Interviewer: An arginine at the end of a helix marks this site on a reverse transcriptase-like protein, the target for a nanobody of 123 residues.

The target sequence is: MRLVLYADGAARGNPGPAGAGAVLYDEKGKLLAELAHPLGRATNNVAEYSALILGLEEAKRRGATAVDVRMDSLLVVQQMRGLWRIKHPGLVPLALRAGQLLASFPEREIHHVPREENSAADELSNRAIDEGEITA

The starting nanobody is: QVQLQESGGGLVQPGGSLRLSCAASGFTVSDYTMSWVRQAPGEGREWVSDIIWFVGITFYADSVKGRFTIARDNVKNTLYLLMDSLKSDDTAVYYCARVDGVDDGEEPPGYHWGQGTQVTVSS

Predicted complex (target, then binder):
Amino acid sequence: MRLVLYADGAARGNPGPAGAGAVLYDEKGKLLAELAHPLGRATNNVAEYSALILGLEEAKRRGATAVDVRMDSLLVVQQMRGLWRIKHPGLVPLALRAGQLLASFPEREIHHVPREENSAADELSNRAIDEGEITA
Amino acid sequence: QVQLQESGGGLVQPGGSLRLSCAASGFTVSDYTMSWVRQAPGEGREWVSDIIWFVGITFYADSVKGRFTIARDNVKNTLYLLMDSLKSDDTAVYYCARVDGVDDGEEPPGYHWGQGTQVTVSS
């Protein structure tokens, strides 16, 4: 089973109130899951990695054997491809967790997409911030 | 001194198999993202596969998925490319490369290249 994962992290401030959003589709484009998770206060890049992890964990729980990840964070995509160094100590454990999840799928891809192609995940990450702030 | 030496190329019939090797010295293979890149005559270099340093994640170009496997042997400090179901379109010089990661906003990444090994797929 191949799934397409769109993930986006949002932070209002860097650091600031943050949220993770993820959307899973099957290979025919059928919506399978919409995930939104508040992160408390985090940096933008921590939120991006957290969204990737959230989506990959759900794809694994659903029994996916192949995952195609799409994100508008060039930093996360390039770091997961080994092209950019992971310098910030706060990102290292998240990158290791995300990498372990990616490696656990028999097939995996990760691609950068323009922001306008990631609007569903972006809306979820912002909803997570808004709802977290309302209930606080 | 960083050195990369490819071997294992040759002439093979369509549908055949080859194993390419890249012996590394001057660094530990598992500490770096390692790549195979190929160049057909008169064409630019085409990325084939990576294995990422920190977890050993592998990625493949669409043109080779399901047929090629990248692997590393940390004891021998050697990178491999296992090539199955070879086609005439796979004819190229195959280069092993070490990727020197860059800081964000710095592009392109640095590479240390091997000398290449010729793979020819012909009946």

How should we read its mutants?

Designer: Every structure here is predicted, and every verdict on binding is drawn from those models, with nothing measured. Each mutant is compared with the parent sequence, meaning the best design so far. Numbering runs sequentially along each chain, without an antibody scheme, which makes that target arginine Arg81.

Interviewer: What does Thr58Trp do in the nanobody's CDR2?

Designer: The calculation strongly disfavors it. Thr58 hydrogen-bonds to target Arg108 through both backbone and side chain. Tryptophan removes the hydroxyl and adds bulk, either of which might matter, but the mutant has no reliable pose to inspect.

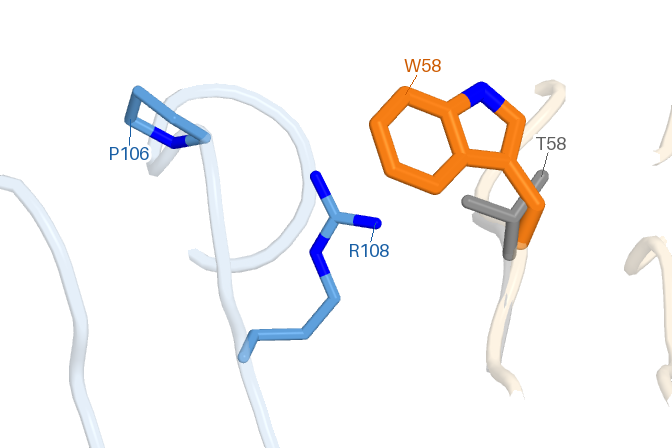
Thr58Trp is overlaid on the parent pose near target Pro106 and Arg108, with the old side chain gray, the new one orange and target residues blue. The close-ups each come from a single predicted structure, whose polar contacts are dashed; a bond that most other predictions lack is treated as absent in the text.

Interviewer: And Gly101Ala, in CDR3?

Designer: That is favored, and it enters the parent sequence. The backbone hydrogen bond to target Arg85 stays, and the new methyl group rests against target Leu83 and Trp84. Covering these hydrophobic loop residues probably outweighs a lost contact between binder Ile52 and target Gly82.

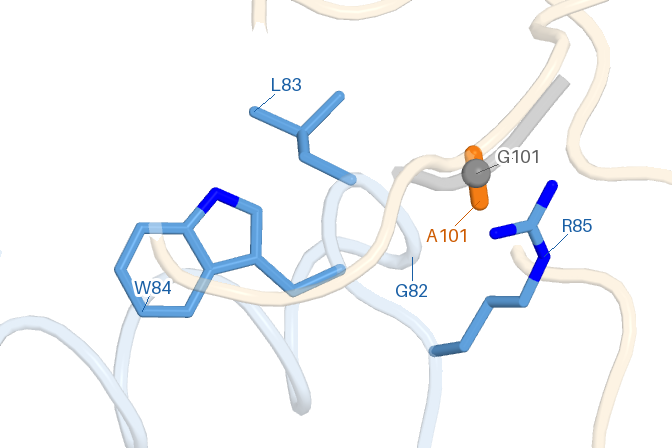
Gly101Ala is shown with target Gly82, Leu83, Trp84 and Arg85.

Interviewer: How does Thr33Ala fare in CDR1?

Designer: It is heavily disfavored. Thr33 only grazes target Arg81 and Gly82, yet with alanine the nanobody cannot be placed confidently. Such light contact doesn't explain so large an effect.

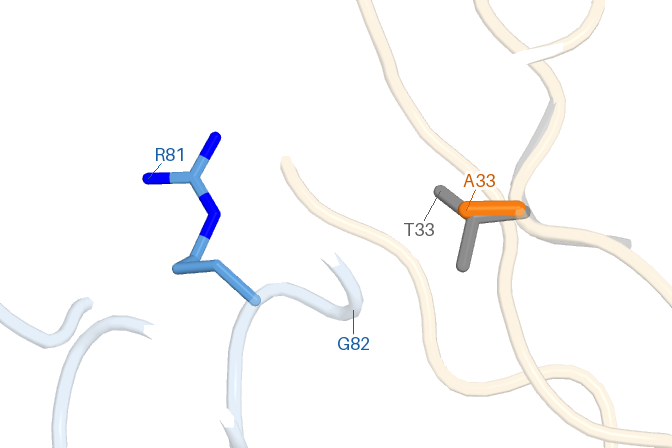
Thr33Ala is overlaid on the parent pose beside target Arg81 and Gly82.

Interviewer: What about Val55Lys, in CDR2?

Designer: The calculation disfavors it by a wide margin. Valine lies against Gly99 in a target helix, whereas lysine meets the neighboring Gln100. Binder Phe54 also trades target Met80 and Ile86 for Leu96 and Gly99, while binder Thr33 gains a hydrogen bond to the target's Gly82 backbone. A compact, nonpolar group may simply fit better over a helical glycine.

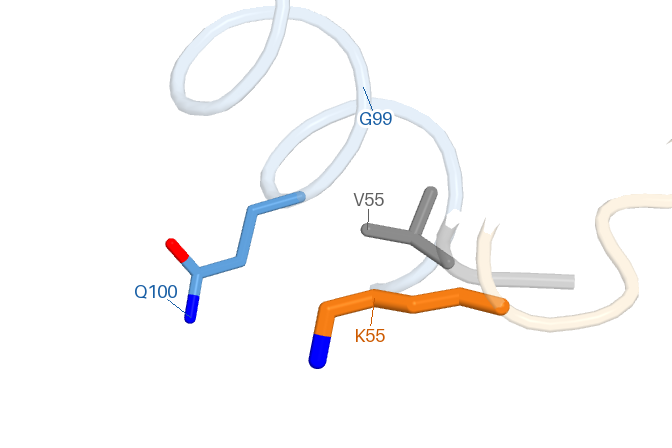
Val55Lys appears with target Gly99 and Gln100.

Interviewer: Back in CDR3, what comes of Val102Met?

Designer: It is disfavored. Both residues make backbone-to-backbone hydrogen bonds with target Leu83 and Arg85, so the contacts leave the difference unexplained.

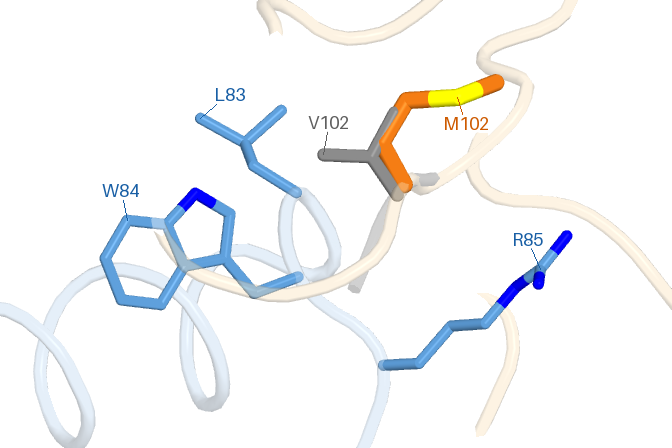
Val102Met is shown beside target Leu83, Trp84 and Arg85.

Interviewer: And Phe54Ala, in CDR2?

Designer: This mutant is strongly disfavored. The phenyl ring nestles against target Met80 and Ile86, and without it no dependable pose emerges. Alanine is probably too short to reach that hydrophobic patch.

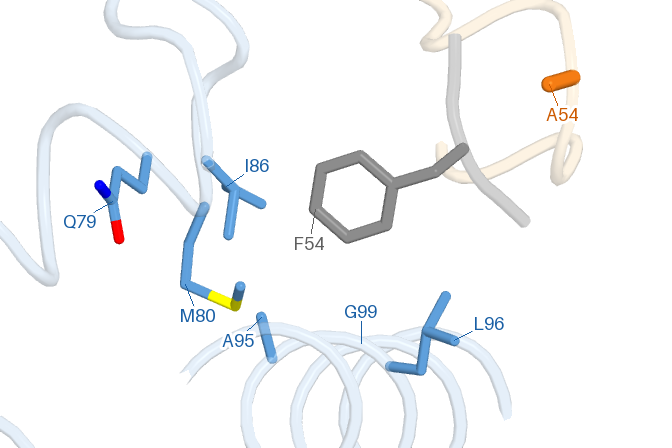
Phe54Ala is overlaid on the parent pose among target residues including Met80, Ile86 and Leu96.

Interviewer: What happens with Thr33Ala/Ile52Thr, spanning CDR1 and CDR2?

Designer: The pair is sharply disfavored. In the parent, Ile52 leans on target Arg81 and Thr33 brushes the same area, but the mutant's placement is uncertain. Thr33Ala has that effect alone, so this says little about its partner.

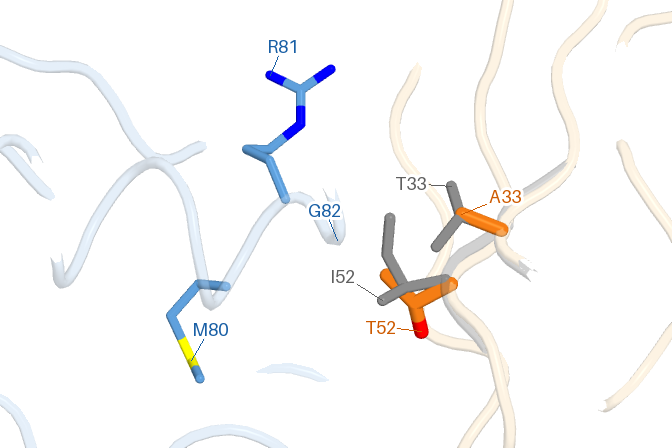
Thr33Ala/Ile52Thr is overlaid on the parent pose near target Met80, Arg81 and Gly82.

Interviewer: How about Asp50Glu, at the start of CDR2?

Designer: It is strongly disfavored. Either acid forms a salt bridge with target Arg81, and the mutant even adds contacts from binder Ile52 to target Gly82 and from binder Phe54 to target Leu96. The contacts don't account for the result, though the longer side chain might fit awkwardly.

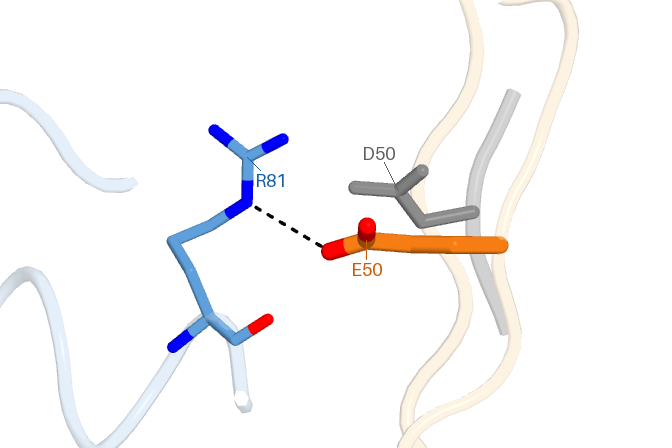
Asp50Glu is shown with target Arg81.

Interviewer: What does Val55His give?

Designer: The calculation disfavors it. Histidine still covers target Gly99, and binder Ile57 gains a contact with target Ala103, so no lost contact explains it. As with lysine, a larger, more polar side chain may suit this helix face less well.

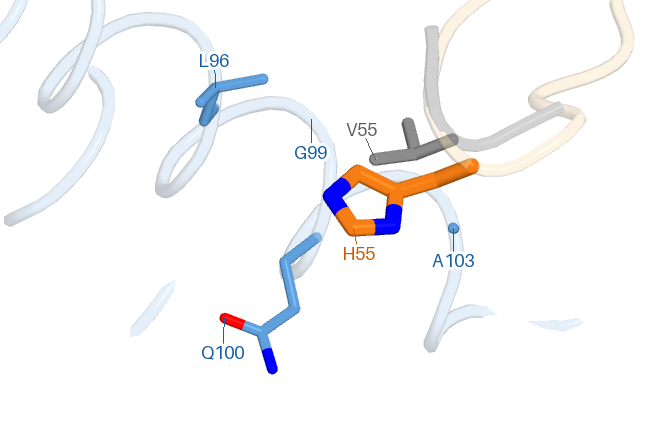
Val55His appears with target Leu96, Gly99, Gln100 and Ala103.

Interviewer: And Ile52Thr by itself?

Designer: It is strongly favored and joins Ala101 in the parent sequence. Threonine keeps the contact with target Arg81 and adds Gly82. Binder Thr33 now hydrogen-bonds to that glycine's backbone, and binder Trp53 settles against it. The smaller, polar residue seems to let its neighbors close around the target loop, a benefit hidden when Thr33Ala accompanies it.

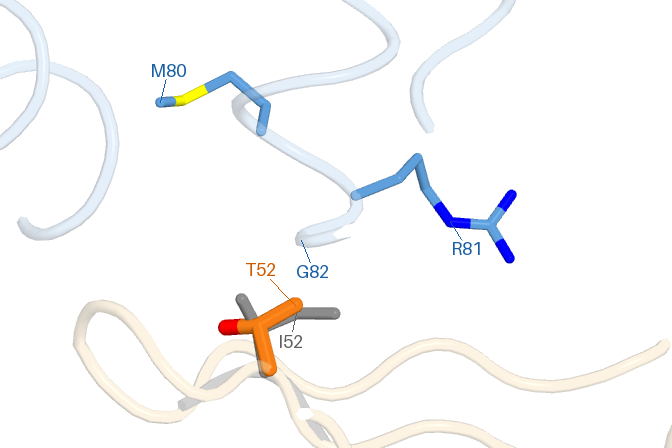
Ile52Thr is shown beside target Met80, Arg81 and Gly82.

Interviewer: What is the verdict on Ala101Gln/Asp104Glu, both in CDR3?

Designer: The calculation favors the pair, and both are carried forward. Gln101 retains the backbone hydrogen bond to target Arg85 and lies against Leu83 and Arg85, where alanine touches Leu83 and Trp84. Glu104 contacts target Trp84, as aspartate does. Binder Trp53 also gains contact with target Arg85 and Ile86, and binder Asp103 packs against that arginine. Fuller coverage of the loop may be the reason, but neither replacement can be credited alone.

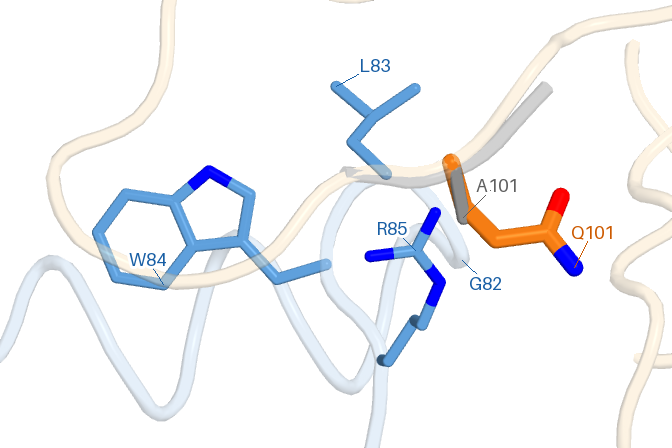
Ala101Gln is shown with target Gly82, Leu83, Trp84 and Arg85.

Interviewer: Next door, how does Val102Trp do?

Designer: It is disfavored. The backbone bonds to target Leu83 and Arg85 persist, and the indole adds packing against Leu83 and Trp84. However, binder Trp53 loses target Arg85 and Ile86, and binder Phe54 also loses Ile86. The added bulk appears to cost CDR2 more than it gives CDR3.

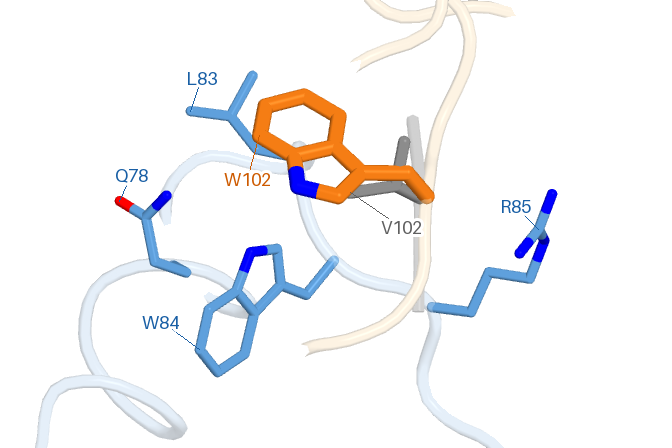
Val102Trp appears with target Gln78, Leu83, Trp84 and Arg85.

Interviewer: What about Phe54Asn/Phe59Arg, in CDR2?

Designer: That combination is heavily disfavored, with no trustworthy pose. In the parent, Phe54 contacts target Gln79, Met80 and Ile86, while Phe59 spans target Arg81 and the strand residues Arg108, Glu109 and Ile110. Asparagine gives up hydrophobic surface, and arginine would bring positive charge near the target's arginines. Either could be responsible.

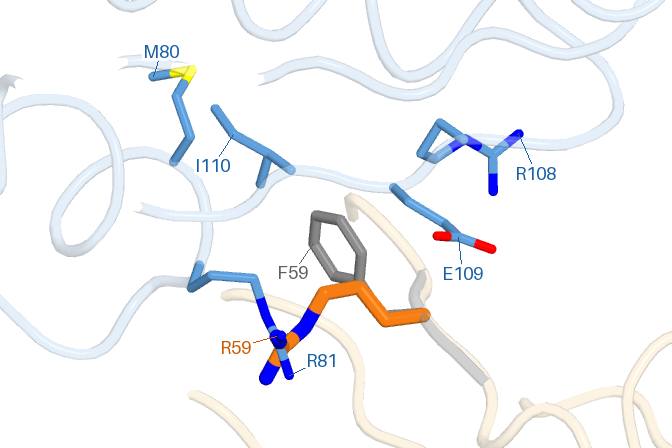
Phe59Arg is overlaid on the parent pose near target Arg81, Arg108, Glu109 and Ile110.

Interviewer: And Val55Ala/Phe59Leu?

Designer: The calculation strongly disfavors this too. Val55 ordinarily covers target Gly99 and Gln100, and Phe59 links target Arg81 to the strand. Both replacements are nonpolar but smaller and may leave gaps, although the pose is too uncertain to tell and their effects cannot be separated.

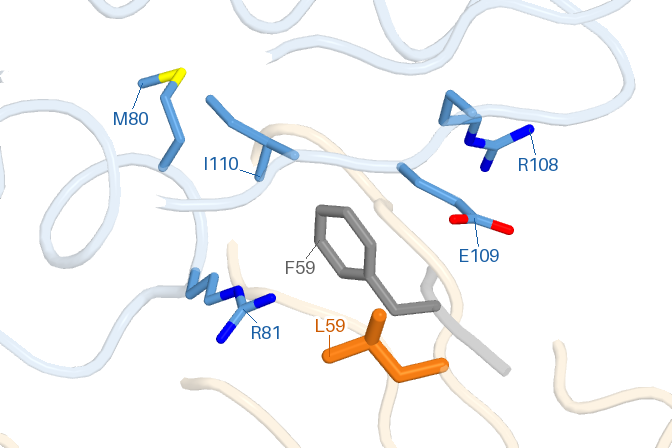
Phe59Leu is shown with target Met80, Arg81, Arg108, Glu109 and Ile110.

Interviewer: What does Phe59Ile do alone?

Designer: It is disfavored by a large margin. Isoleucine keeps target Arg81 but loses Arg108, Glu109 and Ile110, and the nanobody shifts. Binder Asp50 loses its salt bridge, and binder Thr33 and Thr52 let go of target Gly82. New contacts, including hydrogen bonds to the target backbone at Met80 and Arg81, do not compensate. The broad, flat ring probably helps set the nanobody's orientation.

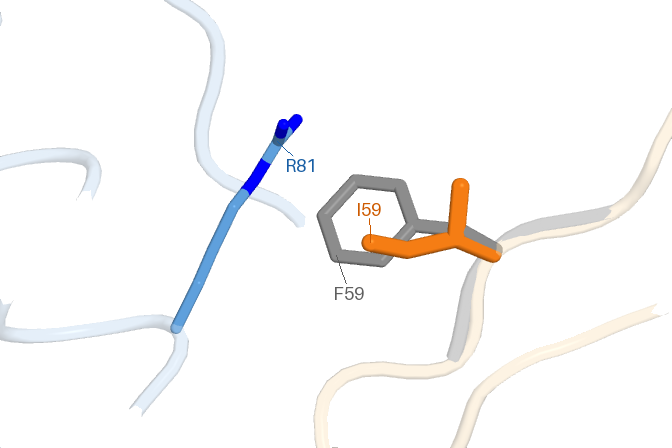
Phe59Ile is shown beside target Arg81, with the parent binder overlaid on the new pose.

Interviewer: How does Phe54Tyr compare?

Designer: The calculation disfavors it. Tyrosine keeps target Ile86 but exchanges Gln79 and Met80 for Ala95 and Leu96. Its hydroxyl may be hard to accommodate in this largely nonpolar patch, redirecting the ring.

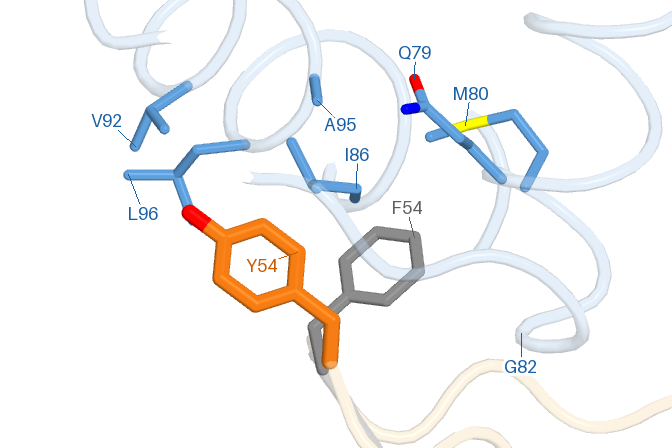
Phe54Tyr appears among target residues including Gln79, Met80, Ile86, Ala95 and Leu96.

Interviewer: Which design comes out best overall?

Designer: The one carrying Ile52Thr/Gly101Gln/Asp104Glu relative to the start. It is strongly favored over the starting nanobody, and its interface is predicted with confidence.

Its sequence is: QVQLQESGGGLVQPGGSLRLSCAASGFTVSDYTMSWVRQAPGEGREWVSDITWFVGITFYADSVKGRFTIARDNVKNTLYLLMDSLKSDDTAVYYCARVDQVDEGEEPPGYHWGQGTQVTVSS

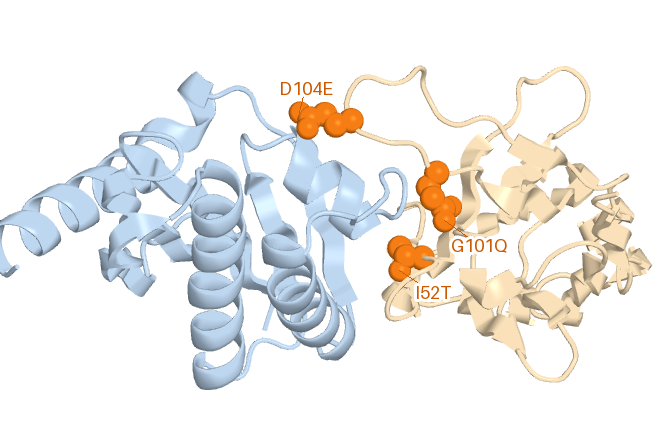
The whole final complex is shown with the target pale blue, the binder pale orange and the side chains that differ from the start as orange spheres.

Interviewer: So what does this target want from a binder?

Designer: The predictions favor a close fit around target Arg81, with binder Asp50 supplying the salt bridge, Phe59 reaching across to the strand, and threonines at 33 and 52 meeting target Gly82. They also favor phenylalanine at binder position 54 against target Met80 and Ile86, compact valine at 55 over target Gly99, and threonine at 58 bonding to target Arg108.

Along the target loop from Leu83 to Lys87, the preferred CDR3 makes backbone hydrogen bonds through positions 101 and 102, with a side chain to pack at 101 and valine at 102. In the best model, binder Glu104 lies against target Trp84, binder Asp103 pairs with target Arg85 and Lys87, and binder Glu106 also pairs with Arg85.

The predictions argue against larger residues at binder positions 55, 58 and 102, alanine at 33, and giving up the phenylalanine at 54 or 59. Even Asp50Glu and Phe54Tyr are disfavored, which suggests that keeping the charge or the ring is not enough when the shape changes.